Engineer: How does an antibody grip a site that offers small side chains and exposed backbone, with only scattered hydrophobic patches? That is the problem posed by our target, PTS sugar transporter subunit IIB.

The target sequence is: MNVLLVCSGGVSASIFMKKLKQMAEEKKIKFQLKACSLSSVTNTDILLLSPQVAYAKRQLQVYVEDEAHLIQINNFDYASLNTNNVLNEIMNIYTKDMGCK

The starting antibody Fv is: VH: QVQLVQSGAEVKKPGASVKVSCKASGYTSTISYMNWVRQATGQGLEWMGGMHLGHGLAGYAQKFQGRVTMTTNTAISTAYMELSSLRSEDTAVYYCVRVELLVSPDYLISRGDPWGQGTLVTVSS VL: QSVLTQPPSASGTPGQRVTISCSGSSSNIGDNDVSWYQQLPGTAPKLLIYSNNKRLSGVPDRFSGSKSGTSASLAIGGLQSEDEADYYCAAGSDVETDPVVFGGGTRLTVL

Predicted complex (target, then binder):
Amino acid sequence: MNVLLVCSGGVSASIFMKKLKQMAEEKKIKFQLKACSLSSVTNTDILLLSPQVAYAKRQLQVYVEDEAHLIQINNFDYASLNTNNVLNEIMNIYTKDMGCK
Amino acid sequence: QVQLVQSGAEVKKPGASVKVSCKASGYTSTISYMNWVRQATGQGLEWMGGMHLGHGLAGYAQKFQGRVTMTTNTAISTAYMELSSLRSEDTAVYYCVRVELLVSPDYLISRGDPWGQGTLVTVSS
Amino acid sequence: QSVLTQPPSASGTPGQRVTISCSGSSSNIGDNDVSWYQQLPGTAPKLLIYSNNKRLSGVPDRFSGSKSGTSASLAIGGLQSEDEADYYCAAGSDVETDPVVFGGGTRLTVL
């Protein structure tokens, strides 16, 4: 399962990605996690939007098969490095797609 | 109202380490970052790394990876930047910079204010 | 050299308008917010403009910022002698290993 974080750059994006990767590793969750800019987005299983690119949400829906696979990160979670909610949303989609129907 | 006060100038020999402190006087939120930026004499500004003050998680510029460590002591509102294996080209003024996050349901905006007064580190044989 | 390109110098006379350019790419200015800093001789940089066009509290309204495409601009209207300083643009960058980039600086002279 491929997960793509669309972000504007900067220190907050870099550190949020670091925190998200660390938490996924600690929980032994298997997915491919990468970041990209708004201009380099490609098709993916799950698309995460940082707060700074949330304005482009509608235009970015074409890169996922299901509207529910596009996740807008909560602004306060992003600022506080609270990756729990985002990770839980990813896992709910992952479990559903893997046939835990 | 927040002021950042840095430790005094230092003279070091090549191969040594330096640890610069940056004390915040006043409130700094847990969702702020502390960045470190350096400026060689007559040169531009160079980002070295940044740390989330709430979690203490740091990220470093590739150029400094392996030589720089950023830490905090929250009890005394002080951030530190330690640079090891110093070379003559590390001679610069080192600044701490608070990056405040302005957060609401509608936006997240960052701004780099204030800056510390700077710490001159001179590396010479 | 610096990642963002600024003219090395600019000049104007008191009362005039001066514009300082900052040129980048889609991976920095294009996708990211721009800030502008003033550095008076012998002092630390001071934030003037953040989020492309927002003035920090206490900054005179004769300072303004704008961004278009991969370029940003700082305008200083009603130029005063105390505006003589070095000016730096900065932007976030999508390059994971260097998430903050700066211009080389512009030395503004007030004639």

Analyst: Every structure and binding effect here comes from a prediction model, not a laboratory test. HC and LC mark the antibody's heavy and light chains, each numbered sequentially rather than by an antibody scheme. Residues without a chain label belong to the target. Each variant is compared with the reference, the best design so far, which is initially the starting Fv.

Engineer: Is binding preserved, improved or reduced following HC I31A/LC E96L?

Analyst: Preserved, by prediction, so the reference stays. HC Ala31 keeps the isoleucine's contact with Ala79 but loses Ser80. LC Glu96 has no stable partner, whereas leucine lies against Gly9, Ala13 and Ser14 and hydrogen-bonds to Ser14 through its backbone. The changes may both be minor, or they may cancel.

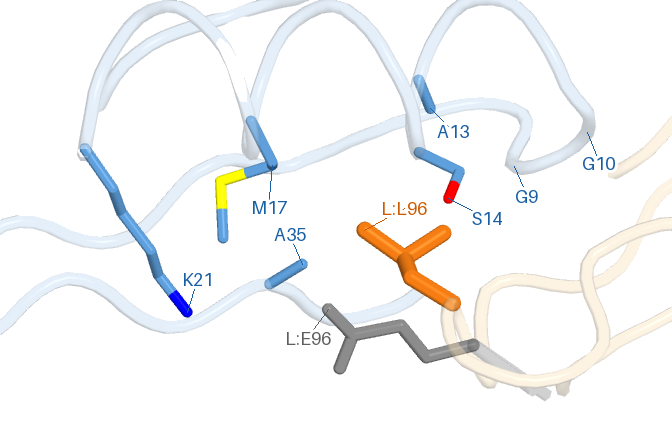
LC E96L, with the old side chain gray, the new one orange, and target residues including Gly9, Ala13 and Ser14 blue. The close-ups each come from a single predicted structure, whose polar contacts are dashed; the text counts only contacts that most of the models share.

Engineer: Suppose HC H52Y is introduced. What happens?

Analyst: Predicted binding weakens greatly. HC His52 hydrogen-bonds to the Ala79 backbone and rests against Ser80 and Leu81. With tyrosine, the complex cannot be placed reliably, so there are no new contacts to interpret. The larger ring may not fit.

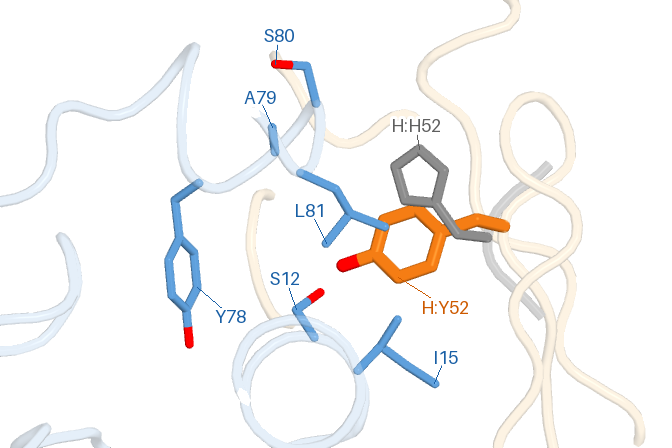
HC H52Y beside target Ala79, Ser80 and Leu81.

Engineer: Is HC I31W/HC Y33I expected to increase affinity?

Analyst: No, little change is expected. HC Trp31 keeps Ala79 and Ser80 and adds Phe76, while HC Ile33 covers Val11, Ser12 and Ile15 as tyrosine does. That suggests a nonaromatic hydrophobic side chain can serve this patch, at least in this pairing. Neither change is kept.

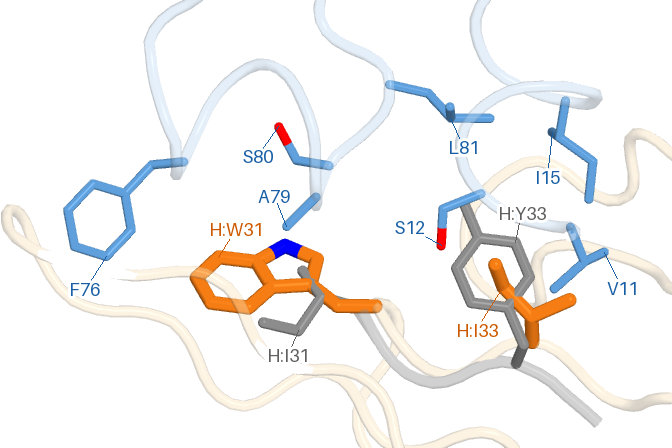
HC I31W/HC Y33I with target Val11, Ser12, Ile15, Phe76, Ala79 and Ser80.

Engineer: Is binding preserved in the LC V100A variant?

Analyst: Yes, essentially preserved in the model. Valine and alanine both only graze Val11, so there seems little to lose by shortening the side chain. The reference stands.

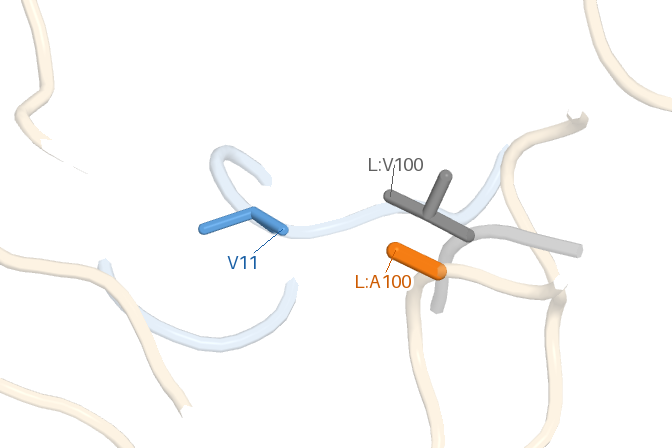
LC V100A near target Val11.

Engineer: True or false: LC S26G changes binding very little.

Analyst: True, as predicted. HC and LC loops surround the site, and LC Ser26 sits at its margin, brushing Ser39; glycine brushes Ser37 as well. New contacts from LC Asp31 to Ser39 and LC Val100 to Gly10 bring no clear benefit, and serine stays.

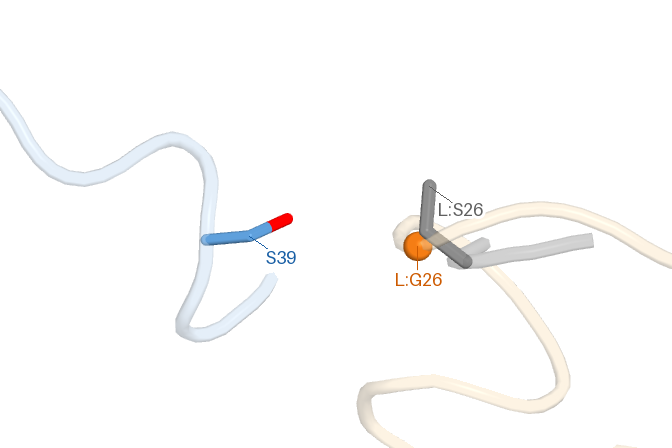
LC S26G near target Ser39.

Engineer: Does HC L101G/LC E96D preserve, improve or reduce binding?

Analyst: It reduces predicted binding, so both are dropped. HC Leu101 rests on Ala79, which glycine hardly reaches. Nearby, HC Val103 loses Asn75, Phe76 and Ala79, although HC Leu102 picks up Asn75 and Ala79, and HC Asp106 bonds to Ser12. Neither acid at LC 96 holds a steady contact. I suspect the rearranged third HC binding loop, but the pair does not isolate it.

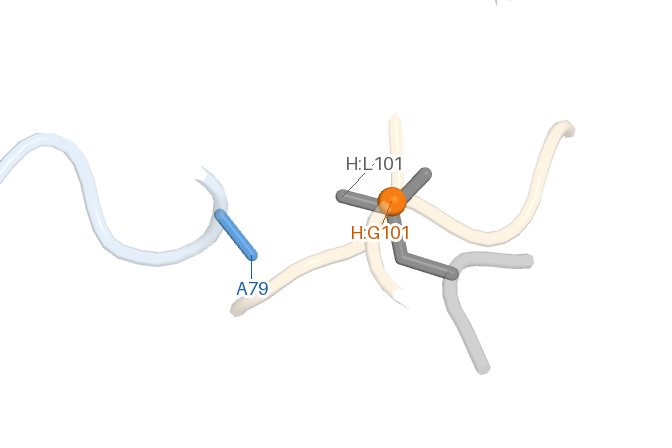
HC L101G beside target Ala79.

Engineer: What happens if HC V103W is introduced?

Analyst: Probably little change in modelled binding, and valine stays. Tryptophan retains Asn75 and Ala79 but gives up Phe76, and the backbones of HC Ser104 and HC Pro105 lose their hydrogen bonds to Asn75. New bonds from LC Asn32 to Ser8 and LC Asp94 to Ser37 may compensate.

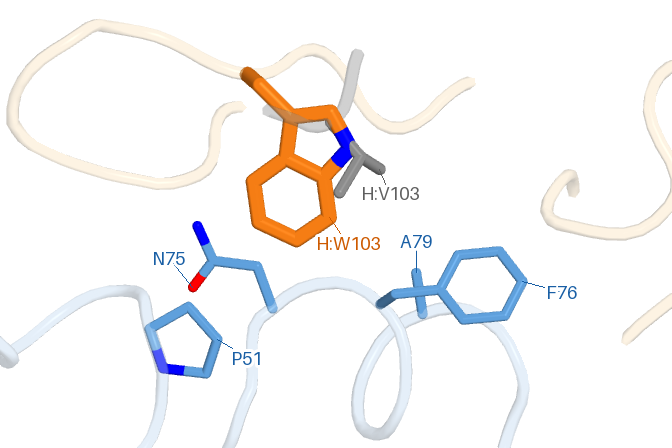
HC V103W with target Pro51, Asn75, Phe76 and Ala79.

Engineer: Is HC L108V expected to increase affinity?

Analyst: Yes, an increase is expected, and this becomes the reference. Both side chains touch Pro51 and Tyr78, but valine trades Ala79 for Asn75. Elsewhere, HC Val99 meets Val11, LC Asp31 settles against Ser39 and LC Glu96 reaches Met17. The shorter side chain may let this particular design seat more closely.

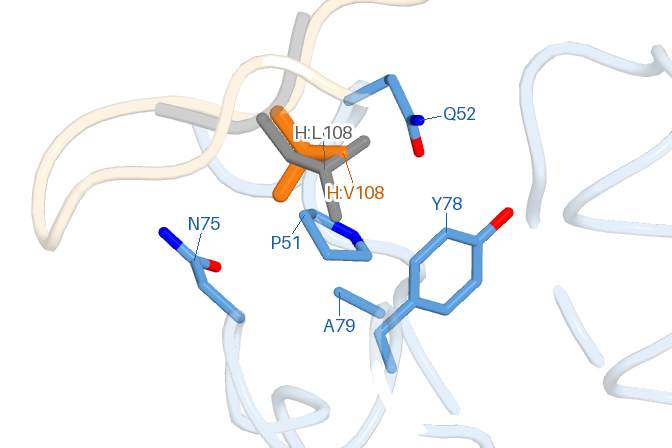
HC L108V among target Pro51, Gln52, Asn75, Tyr78 and Ala79.

Engineer: Is binding preserved with HC Y33A/LC V95S?

Analyst: No, it is predicted to fall sharply. In the reference, HC Tyr33 covers Val11, Ser12 and Ile15, while LC Val95 nestles against Cys7, Gly9, Ala13 and Ser14, its backbone bonding to Ser14. Neither replacement keeps a stable contact, and the antibody shifts on the target. Lost nonpolar packing is the likely cause, though the blame cannot be divided. Both changes are discarded.

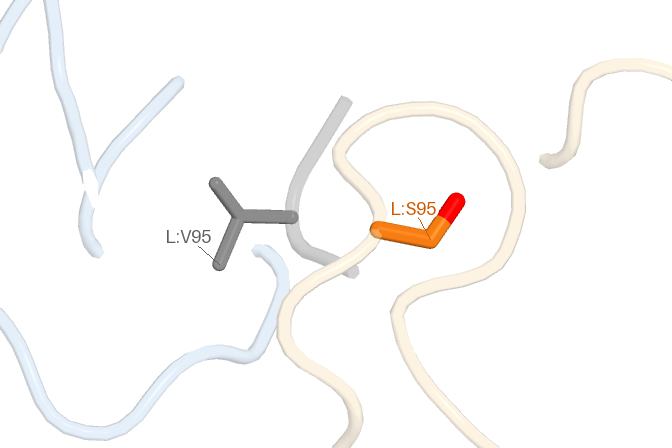
LC V95S, with the old binder laid onto the new pose and no target residue close enough to draw.

Engineer: True or false: compared with the reference, LC E96M changes binding very little.

Analyst: False; predicted binding deteriorates, so glutamate stays. LC Glu96 now touches Met17 and forms a salt bridge with Lys21. Methionine instead lies against Ala13, Ser14 and Ala35, with a backbone bond to Ser14, while LC Val95 loses Gly9, HC Val99 loses Val11 and HC Val108 loses Tyr78. The earlier leucine variant perhaps escapes a penalty because glutamate in that background has no steady contacts to surrender.

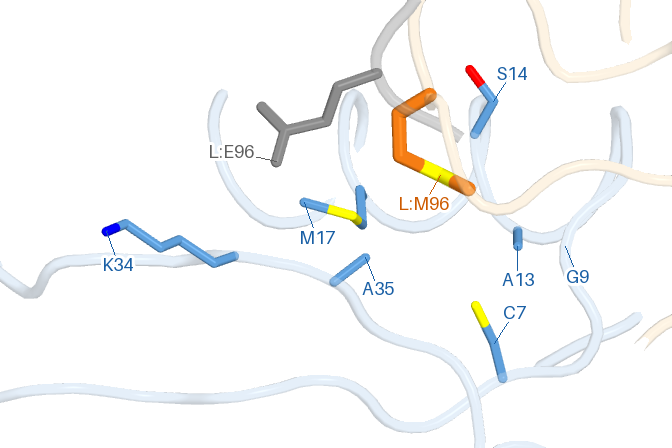
LC E96M with target Ala13, Ser14, Met17 and Ala35.

Engineer: Is binding preserved, improved or reduced following HC Y33D/HC G59T?

Analyst: Reduced, in the prediction, and neither is kept. HC Asp33 hydrogen-bonds to Ser12 but abandons tyrosine's packing on Val11, Ser12 and Ile15. HC Gly59 only skims Ile15 and Lys18, whereas threonine bonds to Ser14 and contacts Ile15. Taken with the isoleucine and alanine variants, this suggests HC 33 needs hydrophobic bulk, although each carries a second change.

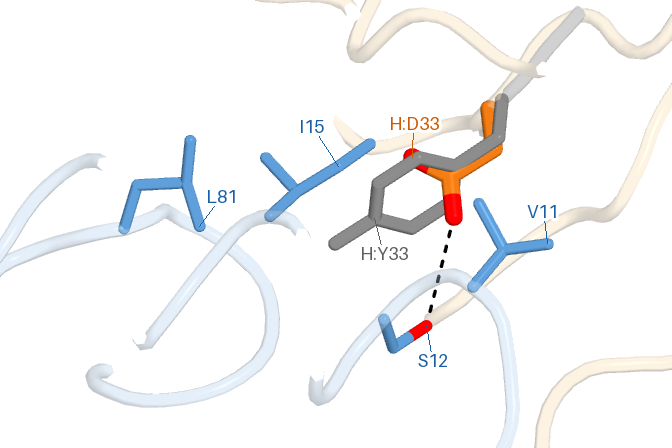
HC Y33D beside target Val11, Ser12, Ile15 and Leu81.

Engineer: Suppose HC S110E/LC N32S is introduced. What happens to binding?

Analyst: It is predicted to improve, and both changes enter the reference. HC Ser110 scarcely reaches Ser12. Glutamate lies against Gly10 and Ser12 and hydrogen-bonds to the Ser12 side chain and the backbones of Val11 and Ser12. These residues begin a helix, where free backbone NH groups typically welcome a carboxylate. LC Ser32 keeps Ser8 but loses asparagine's bond to the Gly9 backbone.

Elsewhere, the HC Val108 backbone bonds to Gln52, LC Glu96 swaps its salt bridge for a bond to the Ala35 backbone, and HC His52 loses its bond to Ala79. HC Glu110 is a plausible contributor, but its effect is not isolated.

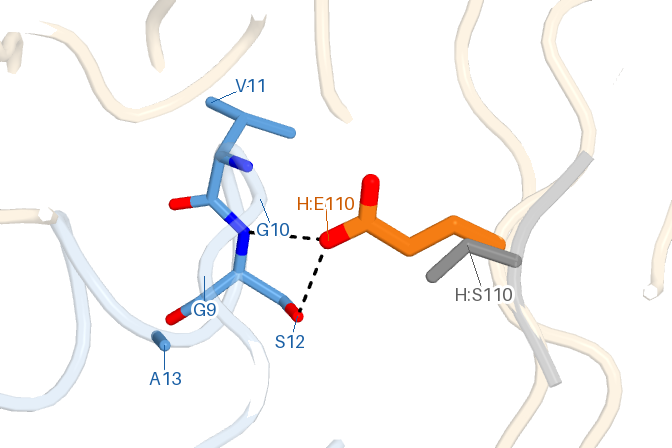
HC S110E beside target Gly9, Gly10, Val11, Ser12 and Ala13.

Engineer: Is HC G59S expected to increase affinity?

Analyst: No, no real change is expected, and glycine stays. Serine turns glancing contacts into a hydrogen bond with Ser14 and packing against Ile15. The new bond may do little more than replace bonds to water.

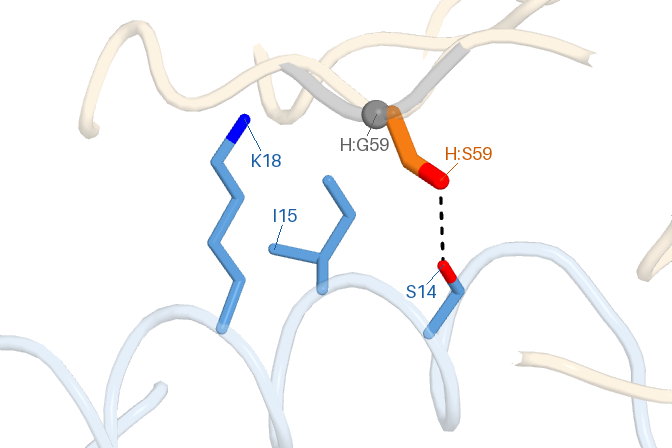
HC G59S with target Ser14, Ile15 and Lys18.

Engineer: Is binding preserved in the HC V108L/LC K54N variant?

Analyst: Yes, computed binding is essentially preserved, leaving the reference as it is. HC Leu108 regains Ala79 but loses Asn75 and the backbone bond to Gln52. HC His52 recovers its Ala79 bond, while HC Glu110 loses its bond to Val11. Neither residue at LC 54 engages the target. Valine's earlier advantage may therefore depend on its surroundings.

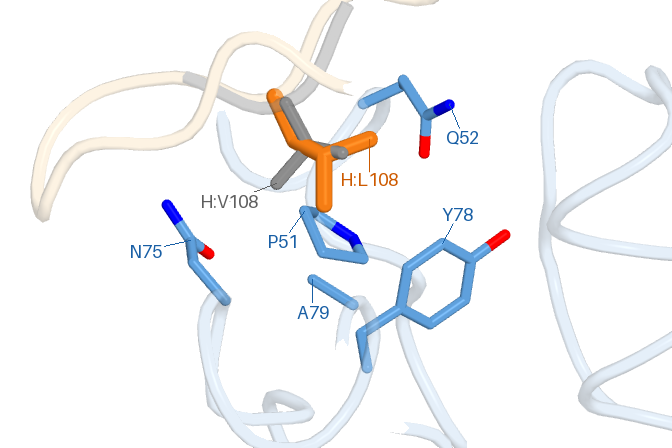
HC V108L among target Pro51, Gln52, Asn75, Tyr78 and Ala79.

Engineer: True or false: HC E110V/LC E96D changes binding very little.

Analyst: False; modelled binding deteriorates greatly, and both glutamates stay. The HC Val110 side chain cannot hydrogen-bond and merely grazes Ser12 and Gln52, so the bonds to the start of the helix disappear. The shorter LC Asp96 loses Met17 and the Ala35 backbone bond. HC Asn35 and HC Val99 also leave Val11. This fits an important role for HC Glu110, though either change could contribute.

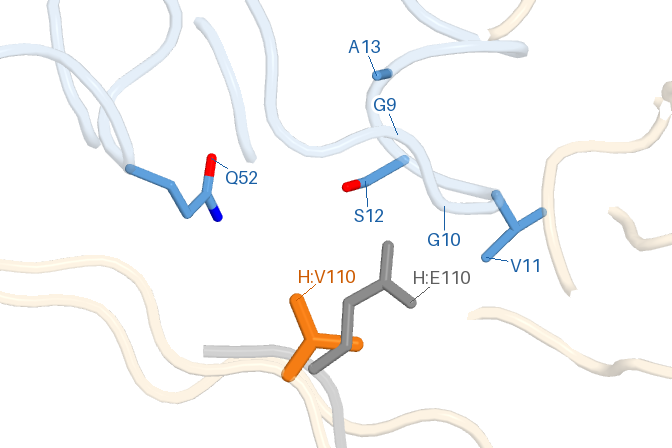
HC E110V with target Gly10, Val11, Ser12 and Gln52.

Engineer: Is binding preserved, improved or reduced following HC N35M?

Analyst: Improved, by prediction, making this the reference. Both side chains contact Val11, but flexible, nonpolar methionine is presumably a better neighbour for its methyl groups than an amide is. HC Glu110 also gains packing against Val11. HC His55 switches its hydrogen bond from the Ser80 backbone to Lys19, while HC Ala58 loses Lys18 and HC Val103 loses Asn75.

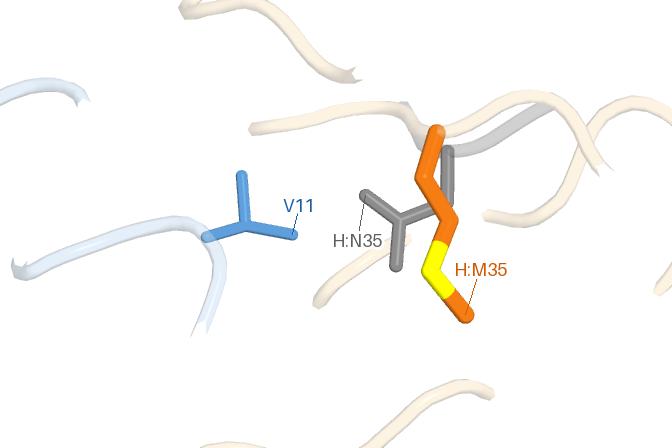
HC N35M beside target Val11.

Engineer: Suppose LC S93N is introduced. What follows?

Analyst: Probably little change at all in predicted binding, so serine stays. Both residues only skirt Ser8, Gly9 and Gly10, and the longer amide finds no firm partner.

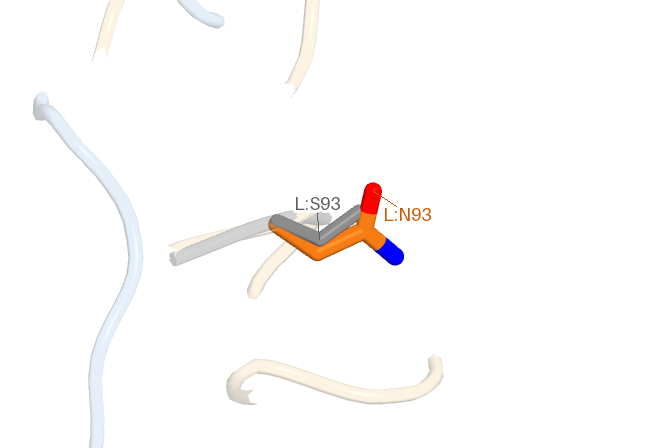
LC S93N, with no target residue close enough to draw.

Engineer: Which design is best overall?

Analyst: The one carrying HC N35M/HC L108V/HC S110E/LC N32S. It is predicted to bind far better than the start, and its interface is modelled with confidence.

Its sequence is: VH: QVQLVQSGAEVKKPGASVKVSCKASGYTSTISYMMWVRQATGQGLEWMGGMHLGHGLAGYAQKFQGRVTMTTNTAISTAYMELSSLRSEDTAVYYCVRVELLVSPDYVIERGDPWGQGTLVTVSS VL: QSVLTQPPSASGTPGQRVTISCSGSSSNIGDSDVSWYQQLPGTAPKLLIYSNNKRLSGVPDRFSGSKSGTSASLAIGGLQSEDEADYYCAAGSDVETDPVVFGGGTRLTVL

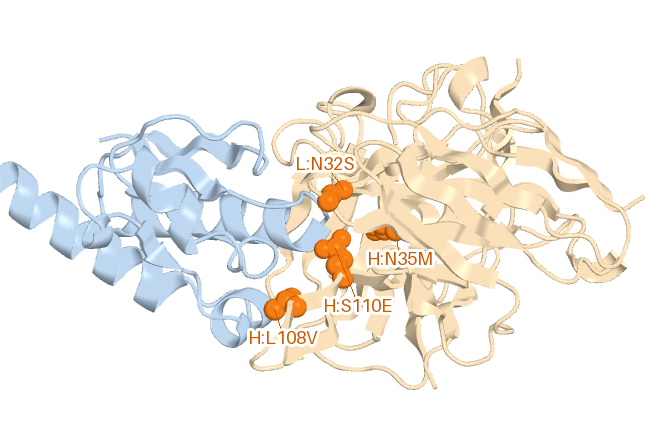
The whole final complex, with the target pale blue, the binder pale orange and side chains that differ from the start as orange spheres.

Engineer: What does this target want from a binder?

Analyst: The predictions favor a carboxylate at the start of the Val11 helix, supplied by HC Glu110, with hydrophobic packing around it. HC Met35, HC Trp47 and HC Val99 surround Val11, HC Tyr33 covers Ser12 and Ile15, and LC Val95 fits against Cys7, Gly9 and Ala13. LC Glu96 has the reach for Met17 and the Ala35 backbone, while LC Asp31 bonds to Ser37 and Ser39. On the neighbouring patch, they favor moderately sized aliphatic side chains at HC 101, 103 and 108, against Pro51, Phe76, Tyr78 and Ala79, with HC His52 beside Leu81.

They argue against tyrosine at HC 52 and methionine at LC 96. Less certainly, because the evidence comes from paired changes, they discourage stripping hydrophobic bulk from HC 33, HC 101 or LC 95, removing the HC 110 carboxylate, or shortening LC Glu96. Extra bulk or an added hydrogen bond at the rim brings little predicted gain.